Interviewer: The target is a carrier domain-containing protein from Bacillota, possibly a single domain of it: MERKEIIEKLIEFASLAFKVDASTLSEDTNLNELGTASMQRVSMTASIENEFDVMIPVARFGQFETISKLADYIEEEA

The starting antibody Fv, numbered sequentially along each chain, is: VH: EVQLVESGGGLVQPGGSLRLSCAASGFTISNAQIHWVRQAPGKGLEWVAYILAPLNFRYYADSVKGRFTISADTSKNTAYLQMNSLRAEDTAVYYCARAELIELGPFEDIFVIDYWGQGTLVTVSS VL: DIQMTQSPSSLSASVGDRVTITCRASQSIDIALAWYQQKPGKAPKLLIYSADKLHSGVPSRFSGSRSGTDFTLTISSLQPEDFATYYCQQSLMKPWTFGQGTKVEIK

The two are predicted to dock like this:
């Protein structure tokens, strides 16, 4: 899967998990600033794991910070 | 009081199917992760599958992928494990369990299994 | 997958002894480690979560500690009711995995 497609999916997942308009998001958006509720992070990580068949521990989600860094991880692990 | 009660175990031939039920009380499964963990006779614990019921996300151990399906019926507060194409190595006591999300600090969320059912025995034998 | 290696596989001890069980993760699991007690014919029960936090109702003679990927369950003064098998379990990454268990027998 191309990086552009990965980023588009990650924006979609962040929009759904954090309940924000996807048009306000970019690969440089800091995900830790969108919301801090544990279920939002659980939802985001679960969506990524389901779509890309990679594992993202919810406890480590905050370490990625941005969609761009998540995409880097997904490309390396997929 | 949190309780989980498994049912549906029994004797089945290789290639057969069983559906296990996990009836929950004292909490709502629509807000929880439900896990299945099995223990073969005289052996240790092996994680099987989970469902995140609010989002219907599911994950399976490689040993059961394609043969087992976990599901939940929130109106009955019950989770299920549909086991198809059973093999002798699936013989075990099957426990359902609840995992709770523990927030230890900013961005530190850890799941822990805090309650287990009594287990139901599945025996796969000719 | 993350392997959890538990030692010893079994031990015998007298009432009042200090008992130590160790568990090593094959890679970092942060503090996402729990300890369970299981008696014959019964479901496991949670003792310790997050490596060192005592679950409600668990006697204070039980404690947990961590050094890197090495985790320890300690029973400071073994009691007759502590005869059981103990399991460690990581919950950082799916599939969640258990150690193979340590059977504690009372002399």
């Amino acid at each position: 899967m191309e990086r552009k497609e990965i980023i588009e999916k990650l924006i979609e997942f962040a929009s759904l998990a954090f309940k924000v308009d996807a048009s306000t998001l970019s690969e440089d958006t800091n995900l830790n600033e969108l919301g801090t509720a544990s279920m939002q992070r659980v939802s985001m990580t679960a969506s990524i794991e389901n779509e890309f068949d990679v594992m993202i521990p919810v406890a480590r989600f905050g370490q990625f910070e941005t969609i761009s860094k998540l995409a880097d991880y997904i490309e390396e692990e997929a | 009081e949190v309780q989980l009660v498994e049912s549906g175990g029994g004797l089945v031939q290789p290639g057969g199917s069983l559906r296990l039920s996990c009836a929950a009380s004292g909490f709502t499964i629509s807000n929880a992760q439900i896990h299945w963990v099995r223990q073969a006779p005289g052996k240790g614990l092996e994680w099987v599958a989970y469902i995140l019921a609010p989002l219907n996300f599911r994950y399976y151990a490689d040993s059961v992928k394609g043969r087992f399906t976990i599901s939940a019926d929130t109106s009955k507060n019950t989770a299920y494990l549909q086991m198809n194409s059973l093999r002798a190595e699936d013989t075990a006591v099957y426990y359902c369990a609840r995992a709770e999300l523990i927030e230890l600090g900013p961005f530190e969320d850890i799941f822990v299994i805090d309650y287990w059912g009594q287990g139901t025995l599945v025996t796969v034998s000719s | 997958d993350i392997q959890m290696t538990q030692s010893p596989s079994s031990l015998s001890a007298s009432v009042g002894d200090r008992v130590t069980i160790t568990c090593r993760a094959s890679q970092s699991i942060d503090i996402a480690l729990a300890w369970y007690q299981q008696k014959p014919g019964k479901a496991p029960k949670l003792l310790i979560y997050s490596a060192d936090k005592l679950h409600s109702g668990v006697p204070s003679r039980f404690s947990g500690s961590r050094s890197g990927t090495d985790f320890t369950l300690t029973i400071s003064s073994l009691q007759p009711e502590d005869f059981a098998t103990y399991y460690c379990q990581q919950s950082l990454m799916k599939p969640w995995t258990f150690g193979q268990g340590t059977k504690v027998e009372i002399k």

All structures, and all verdicts on whether binding rises, falls or holds, are computed rather than measured.

The first candidate changes light-chain isoleucine 29 to leucine, in CDR-L1, where Ile29 grazes the target's Arg60. Does this strengthen or weaken the complex?

Designer: Neither, by prediction, so the starting design stays the parent. Leu29 grazes Arg60 too, and exchanging similar hydrophobic side chains at so marginal a contact probably changes little.

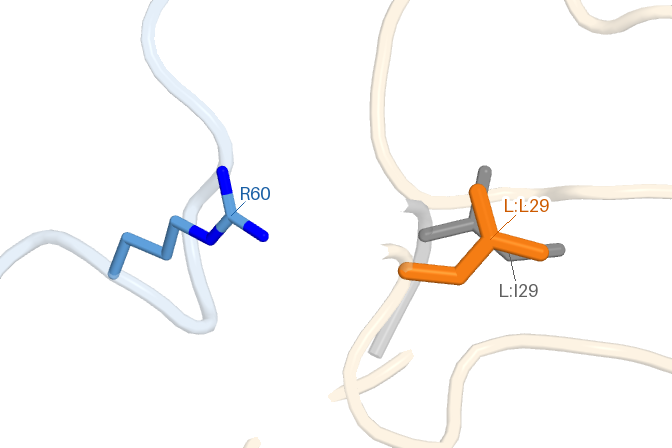
Light-chain isoleucine 29 to leucine beside Arg60, with the old side chain gray, the new one orange and target residues blue. Only one of the repeated predictions is pictured each time, with dashes for its possible hydrogen bonds; the text follows the consensus of the predictions, so the two can differ.

Interviewer: Heavy-chain Glu108, in CDR-H3, has no lasting contact with the target. Explain what glutamate 108 to valine does to binding.

Designer: It enhances predicted binding, and this candidate becomes the parent. Val108 only brushes the target's Ala59, but heavy-chain Leu101 gains packing on target Met39, and heavy-chain Glu103 trades packing on target Ser38 for a salt bridge with Arg41. Removing a charge with no target partner may help the loop settle.

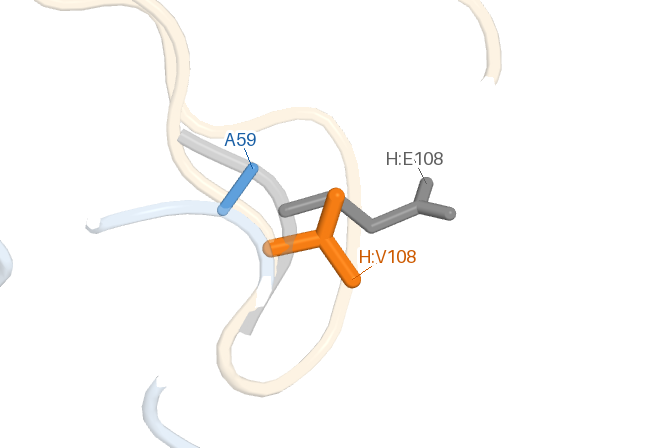
Heavy-chain glutamate 108 to valine, with target Ala59.

Interviewer: In CDR-H2, heavy-chain Phe57 rests on the target's Ala46, Ser47 and Asn50. Does phenylalanine 57 to proline compromise binding relative to the parent?

Designer: Yes, severely in the prediction, so the edit is dropped. No reliable binding pose emerges. Proline restricts the backbone and has little reach, so it may both distort the loop and leave that helical surface uncovered.

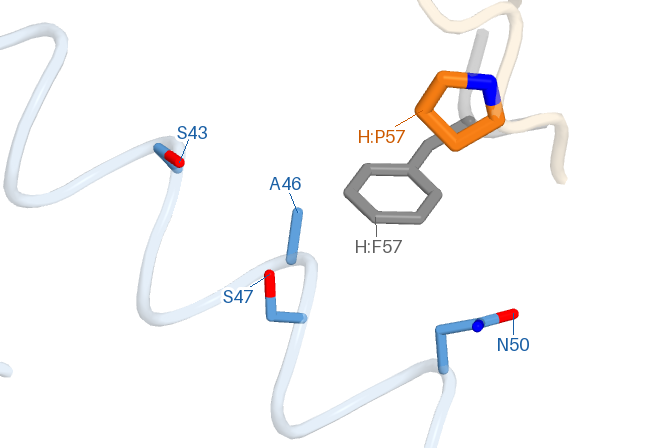
Heavy-chain phenylalanine 57 to proline, overlaid on the parent's pose, with target Ser43, Ala46, Ser47 and Asn50.

Interviewer: In the same loop, heavy-chain Pro54 just reaches the target's Met39. Would proline 54 to valine make a stronger or a weaker candidate?

Designer: Neither; its modelled binding seems equivalent, and the parent stays. Valine makes the same faint contact, which suggests that the proline ring is dispensable here.

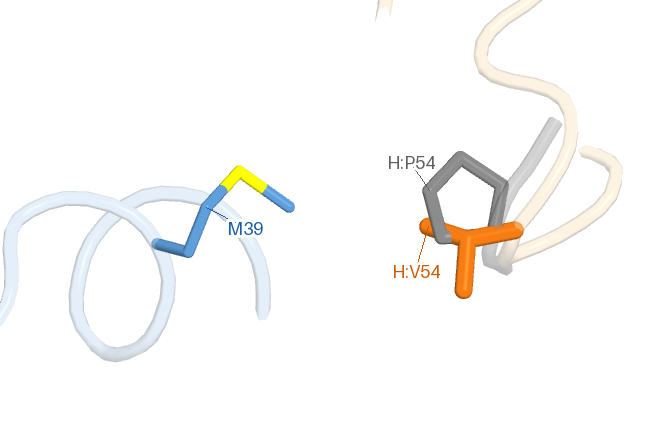
Heavy-chain proline 54 to valine, with target Met39.

Interviewer: The next candidate pairs that edit, proline 54 to valine, with heavy-chain alanine 32 to tyrosine. Ala32, in CDR-H1, makes no steady target contact. Does the pair strengthen or weaken the complex?

Designer: It is predicted to strengthen it, and both edits carry forward. Tyr32 makes no steady contact either, and Val54 still skims the target's Met39. Heavy-chain Leu55 gains packing on target Val42, while heavy-chain Tyr59 loses it on target Met55. Since Val54 alone makes no difference, the gain seems to need Tyr32, alone or in combination, perhaps through support of the neighbouring loops.

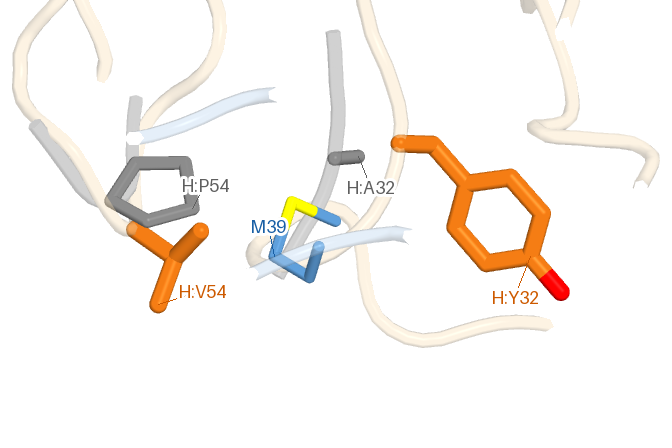
Heavy-chain proline 54 to valine and alanine 32 to tyrosine, with target Met39.

Interviewer: Now take heavy-chain leucine 52 to histidine with heavy-chain aspartate 109 to glutamine. Leu52 lies against the target's Met39. Asp109 packs against target Ser38 and Val58, hydrogen-bonds to Ser38, forms a salt bridge with Arg41, and shares a backbone-to-backbone hydrogen bond with Ala59. Explain what these edits do.

Designer: They greatly impair predicted binding, and neither is kept. The complex has no dependable pose. Glutamine lacks the charge for the salt bridge, and histidine puts a polar ring against methionine. Either could be responsible, and this candidate cannot separate them.

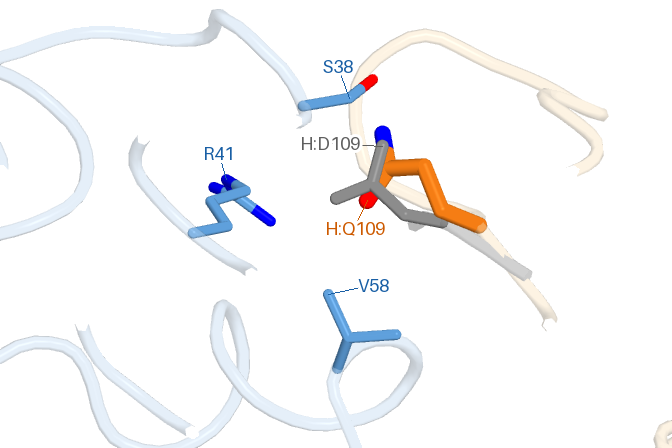
Heavy-chain aspartate 109 to glutamine, with target Ser38, Arg41 and Val58.

Interviewer: Heavy-chain Leu101, in CDR-H3, nestles against the target's Ser38, Met39 and Val42, while light-chain Leu92, in CDR-L3, rests on target Pro57. Does leucine 101 to asparagine, together with leucine 92 to tyrosine, compromise binding?

Designer: Yes, the predicted loss is large, and the parent stays. No convincing pose is found. Asparagine may suit the largely hydrophobic patch poorly, and tyrosine may crowd Pro57, but their separate effects are unknown.

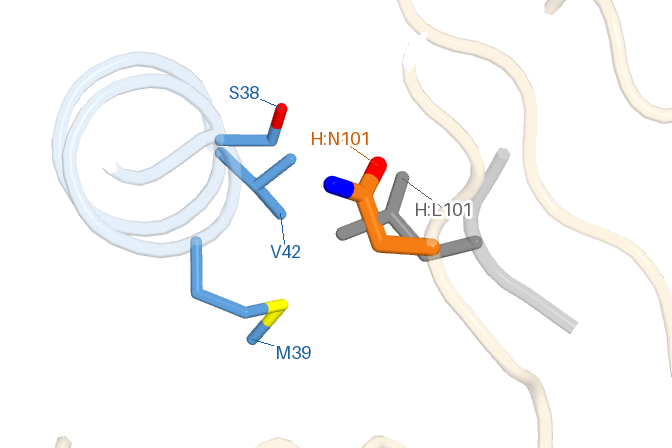
Heavy-chain leucine 101 to asparagine, with target Ser38, Met39 and Val42.

Interviewer: Consider heavy-chain phenylalanine 107 to leucine with light-chain leucine 92 to isoleucine. Phe107 lies on the target's Asn32 and Arg41, and Leu92 on its Pro57. Is this a stronger or a weaker candidate?

Designer: Weaker, the prediction suggests, so both are set aside. Leu107 keeps the same partners and Ile92 adds target Arg60 to Pro57, though light-chain Lys94 loses packing on target Met55. The contacts don't clearly explain the decline. An aromatic face may suit Arg41 better, or isoleucine's branching may disturb CDR-L3.

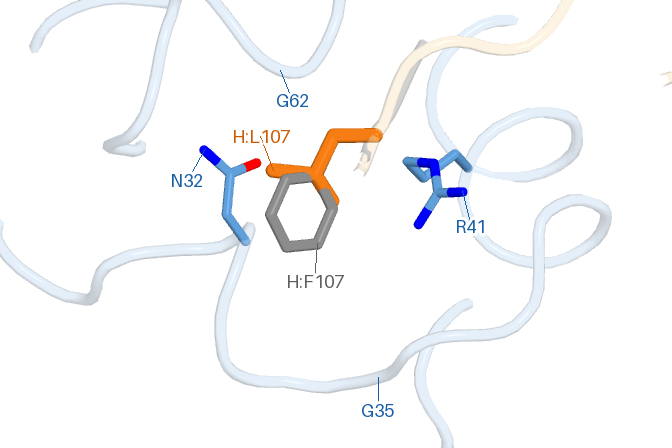
Heavy-chain phenylalanine 107 to leucine, with target Asn32, Gly35, Arg41 and Gly62.

Interviewer: Return to heavy-chain Leu101, on the target's Ser38, Met39 and Val42. Does leucine 101 to serine, on its own, strengthen or weaken the complex?

Designer: It weakens the modelled complex drastically and is discarded. There is no trustworthy pose. Small, polar serine probably cannot cover Met39 and Val42. A need for hydrophobic bulk here would also fit the result for the asparagine candidate.

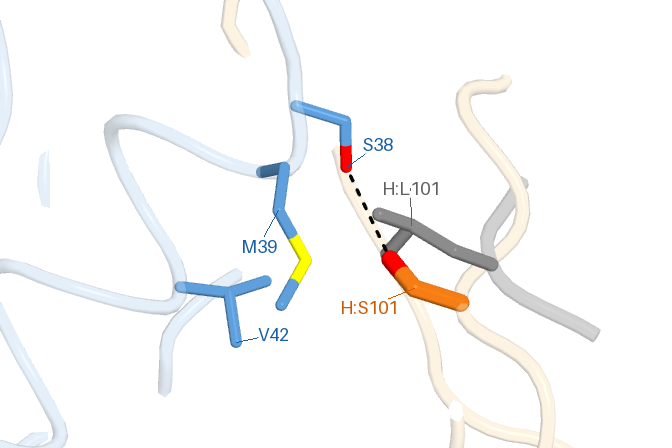
Heavy-chain leucine 101 to serine, with target Ser38, Met39 and Val42.

Interviewer: In the current parent, heavy-chain Phe57 packs only against the target's Ala46. Explain what phenylalanine 57 to leucine does.

Designer: It enhances computed binding, giving a new parent. Leu57 keeps the Ala46 contact, and heavy-chain Val54 and Leu55 both gain packing on target Met39, although light-chain Lys94 loses its packing on target Met55. Leucine may let CDR-H2 sit closer than the larger ring allows, without proline's backbone constraint.

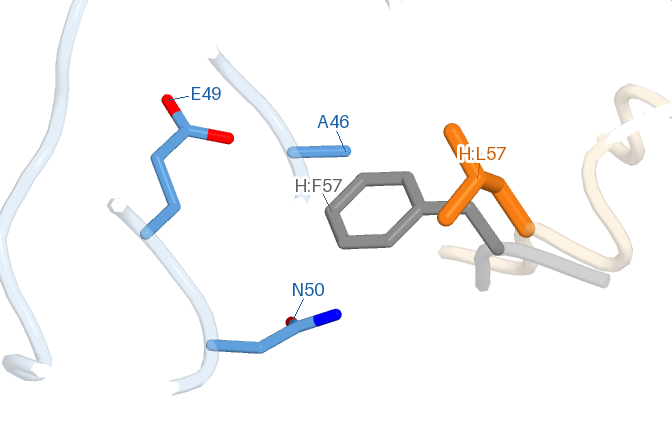
Heavy-chain phenylalanine 57 to leucine, with target Ala46, Glu49 and Asn50.

Interviewer: Light-chain Ala32, in CDR-L1, has no persistent target contact. Does alanine 32 to valine compromise binding?

Designer: No, it's a predicted improvement, and it joins the parent. Val32 lightly touches the target's Ala59. The extra methyl groups may fill a small gap, though so slight a contact is an incomplete explanation.

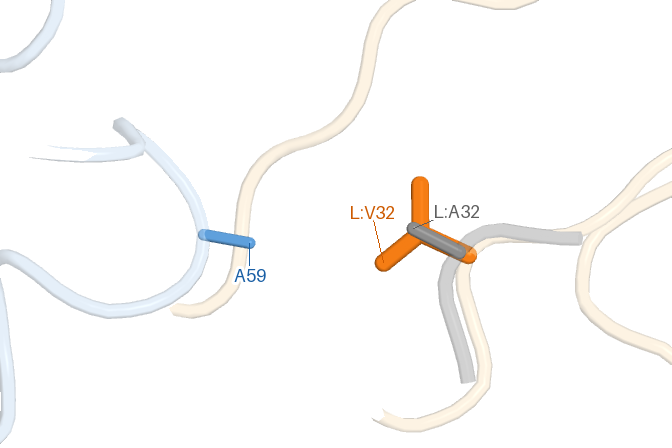
Light-chain alanine 32 to valine, with target Ala59.

Interviewer: Heavy-chain Phe111, in CDR-H3, sits against the target's Val42. Would phenylalanine 111 to tryptophan make a stronger or a weaker candidate?

Designer: Neither; predicted binding seems about level, so Phe111 stays. Tryptophan also covers Val42, while heavy-chain Tyr59 loses a hydrogen bond to target Glu49. There appears to be room for the larger ring, but no net benefit.

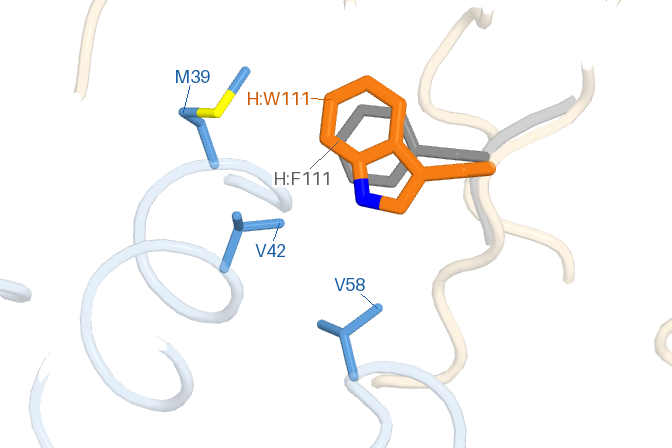
Heavy-chain phenylalanine 111 to tryptophan, with target Met39, Val42 and Val58.

Interviewer: Heavy-chain Leu52, in CDR-H2, contacts the target's Met39. Does leucine 52 to phenylalanine strengthen or weaken the complex?

Designer: It does neither in the model, and leucine remains. Phe52 still meets Met39. Heavy-chain Phe111 gains packing on target Val58, and light-chain Lys94 on target Met55, but heavy-chain Val54 loses it on Met39. These shifts may cancel, with either hydrophobic side chain suiting the methionine.

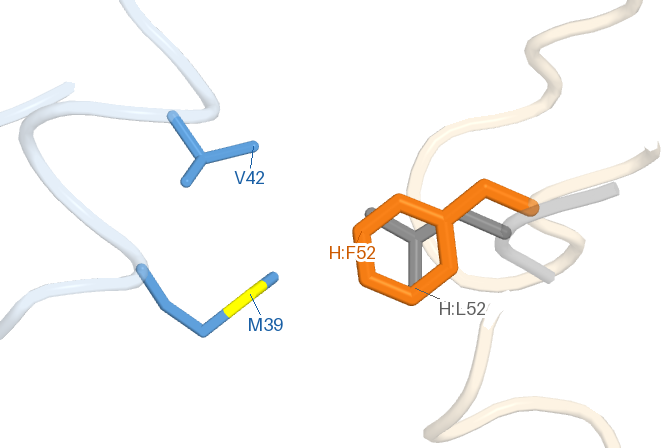
Heavy-chain leucine 52 to phenylalanine, with target Met39 and Val42.

Interviewer: Heavy-chain Val108 brushes the target's Ala59. Explain what valine 108 to threonine does.

Designer: It leaves predicted binding essentially unchanged, so the parent stands. Threonine has a similar shape and makes the same light contact. Its hydroxyl is tolerated, suggesting that the earlier gain here owes more to losing glutamate than to adding a hydrophobic group.

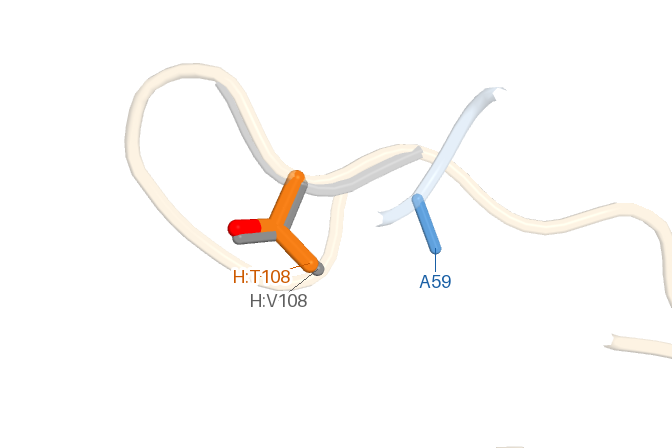
Heavy-chain valine 108 to threonine, with target Ala59.

Interviewer: From that same light contact with the target's Ala59, does heavy-chain valine 108 to leucine compromise binding?

Designer: No, it matches the parent in the prediction, and valine is retained. Leu108 packs more fully against Ala59, yet brings no advantage. With three uncharged residues performing alike, that contact probably contributes little.

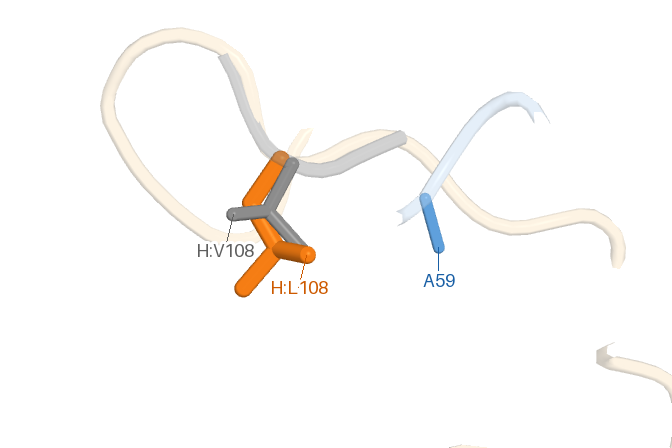
Heavy-chain valine 108 to leucine, with target Ala59.

Interviewer: Heavy-chain Asn56, in CDR-H2, has no stable target contact. Would asparagine 56 to aspartate make a stronger or a weaker candidate?

Designer: Neither; expected binding seems equivalent, and the edit is not adopted. Asp56 also lacks a steady partner, so its charge probably matters little. Heavy-chain Tyr59 loses its hydrogen bond to target Glu49, again without an evident net cost.

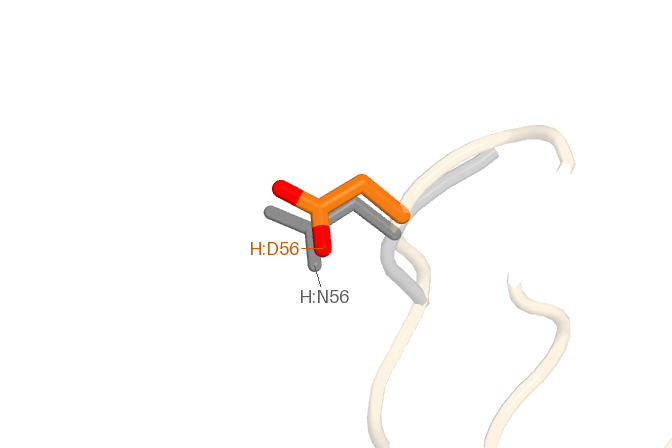
Heavy-chain asparagine 56 to aspartate, with no target residue near enough to draw.

Interviewer: Which design comes out best overall?

Designer: It combines heavy-chain Tyr32, Val54, Leu57 and Val108 with light-chain Val32. It is predicted to bind far better than the starting design, with a confidently modelled interface. Its sequence is: VH: EVQLVESGGGLVQPGGSLRLSCAASGFTISNYQIHWVRQAPGKGLEWVAYILAVLNLRYYADSVKGRFTISADTSKNTAYLQMNSLRAEDTAVYYCARAELIELGPFVDIFVIDYWGQGTLVTVSS VL: DIQMTQSPSSLSASVGDRVTITCRASQSIDIVLAWYQQKPGKAPKLLIYSADKLHSGVPSRFSGSRSGTDFTLTISSLQPEDFATYYCQQSLMKPWTFGQGTKVEIK

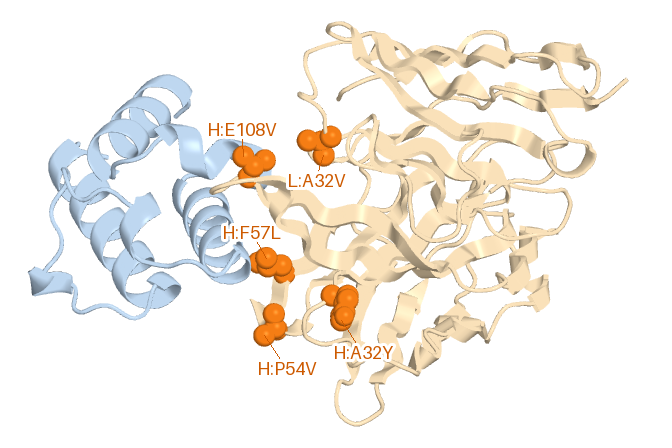
The final complex, with the target pale blue, the binder pale orange and side chains that differ from the start as orange spheres.

Interviewer: What does this target want from a binder?

Designer: The predictions favor hydrophobic cover over the target's helical Met39, Val42 and Ala46. Heavy-chain Leu101 has the clearest support, joined by Leu52, Val54, Leu55 and Phe111. Larger aromatics are tolerated at heavy-chain 52 and 111, while leucine is preferred at 57.

Around that patch, the favored design matches charges: heavy-chain Glu103 and Asp109 with target Arg41, light-chain Asp30 with target Arg60, and light-chain Lys94 with target Glu49. Heavy-chain Phe107 lies over target Asn32 and Arg41, and light-chain Leu92 and Met93 cover target Pro57. These roles rest on modelled contacts or paired edits. At the margins, the predictions favor an uncharged heavy-chain 108, valine at light-chain 32, and heavy-chain Tyr32 alongside Val54.

They argue against proline at heavy-chain 57 and a small polar residue at heavy-chain 101. They also suggest caution in replacing heavy-chain Asp109, heavy-chain Phe107 or light-chain Leu92, each changed only in pairs that lower predicted binding.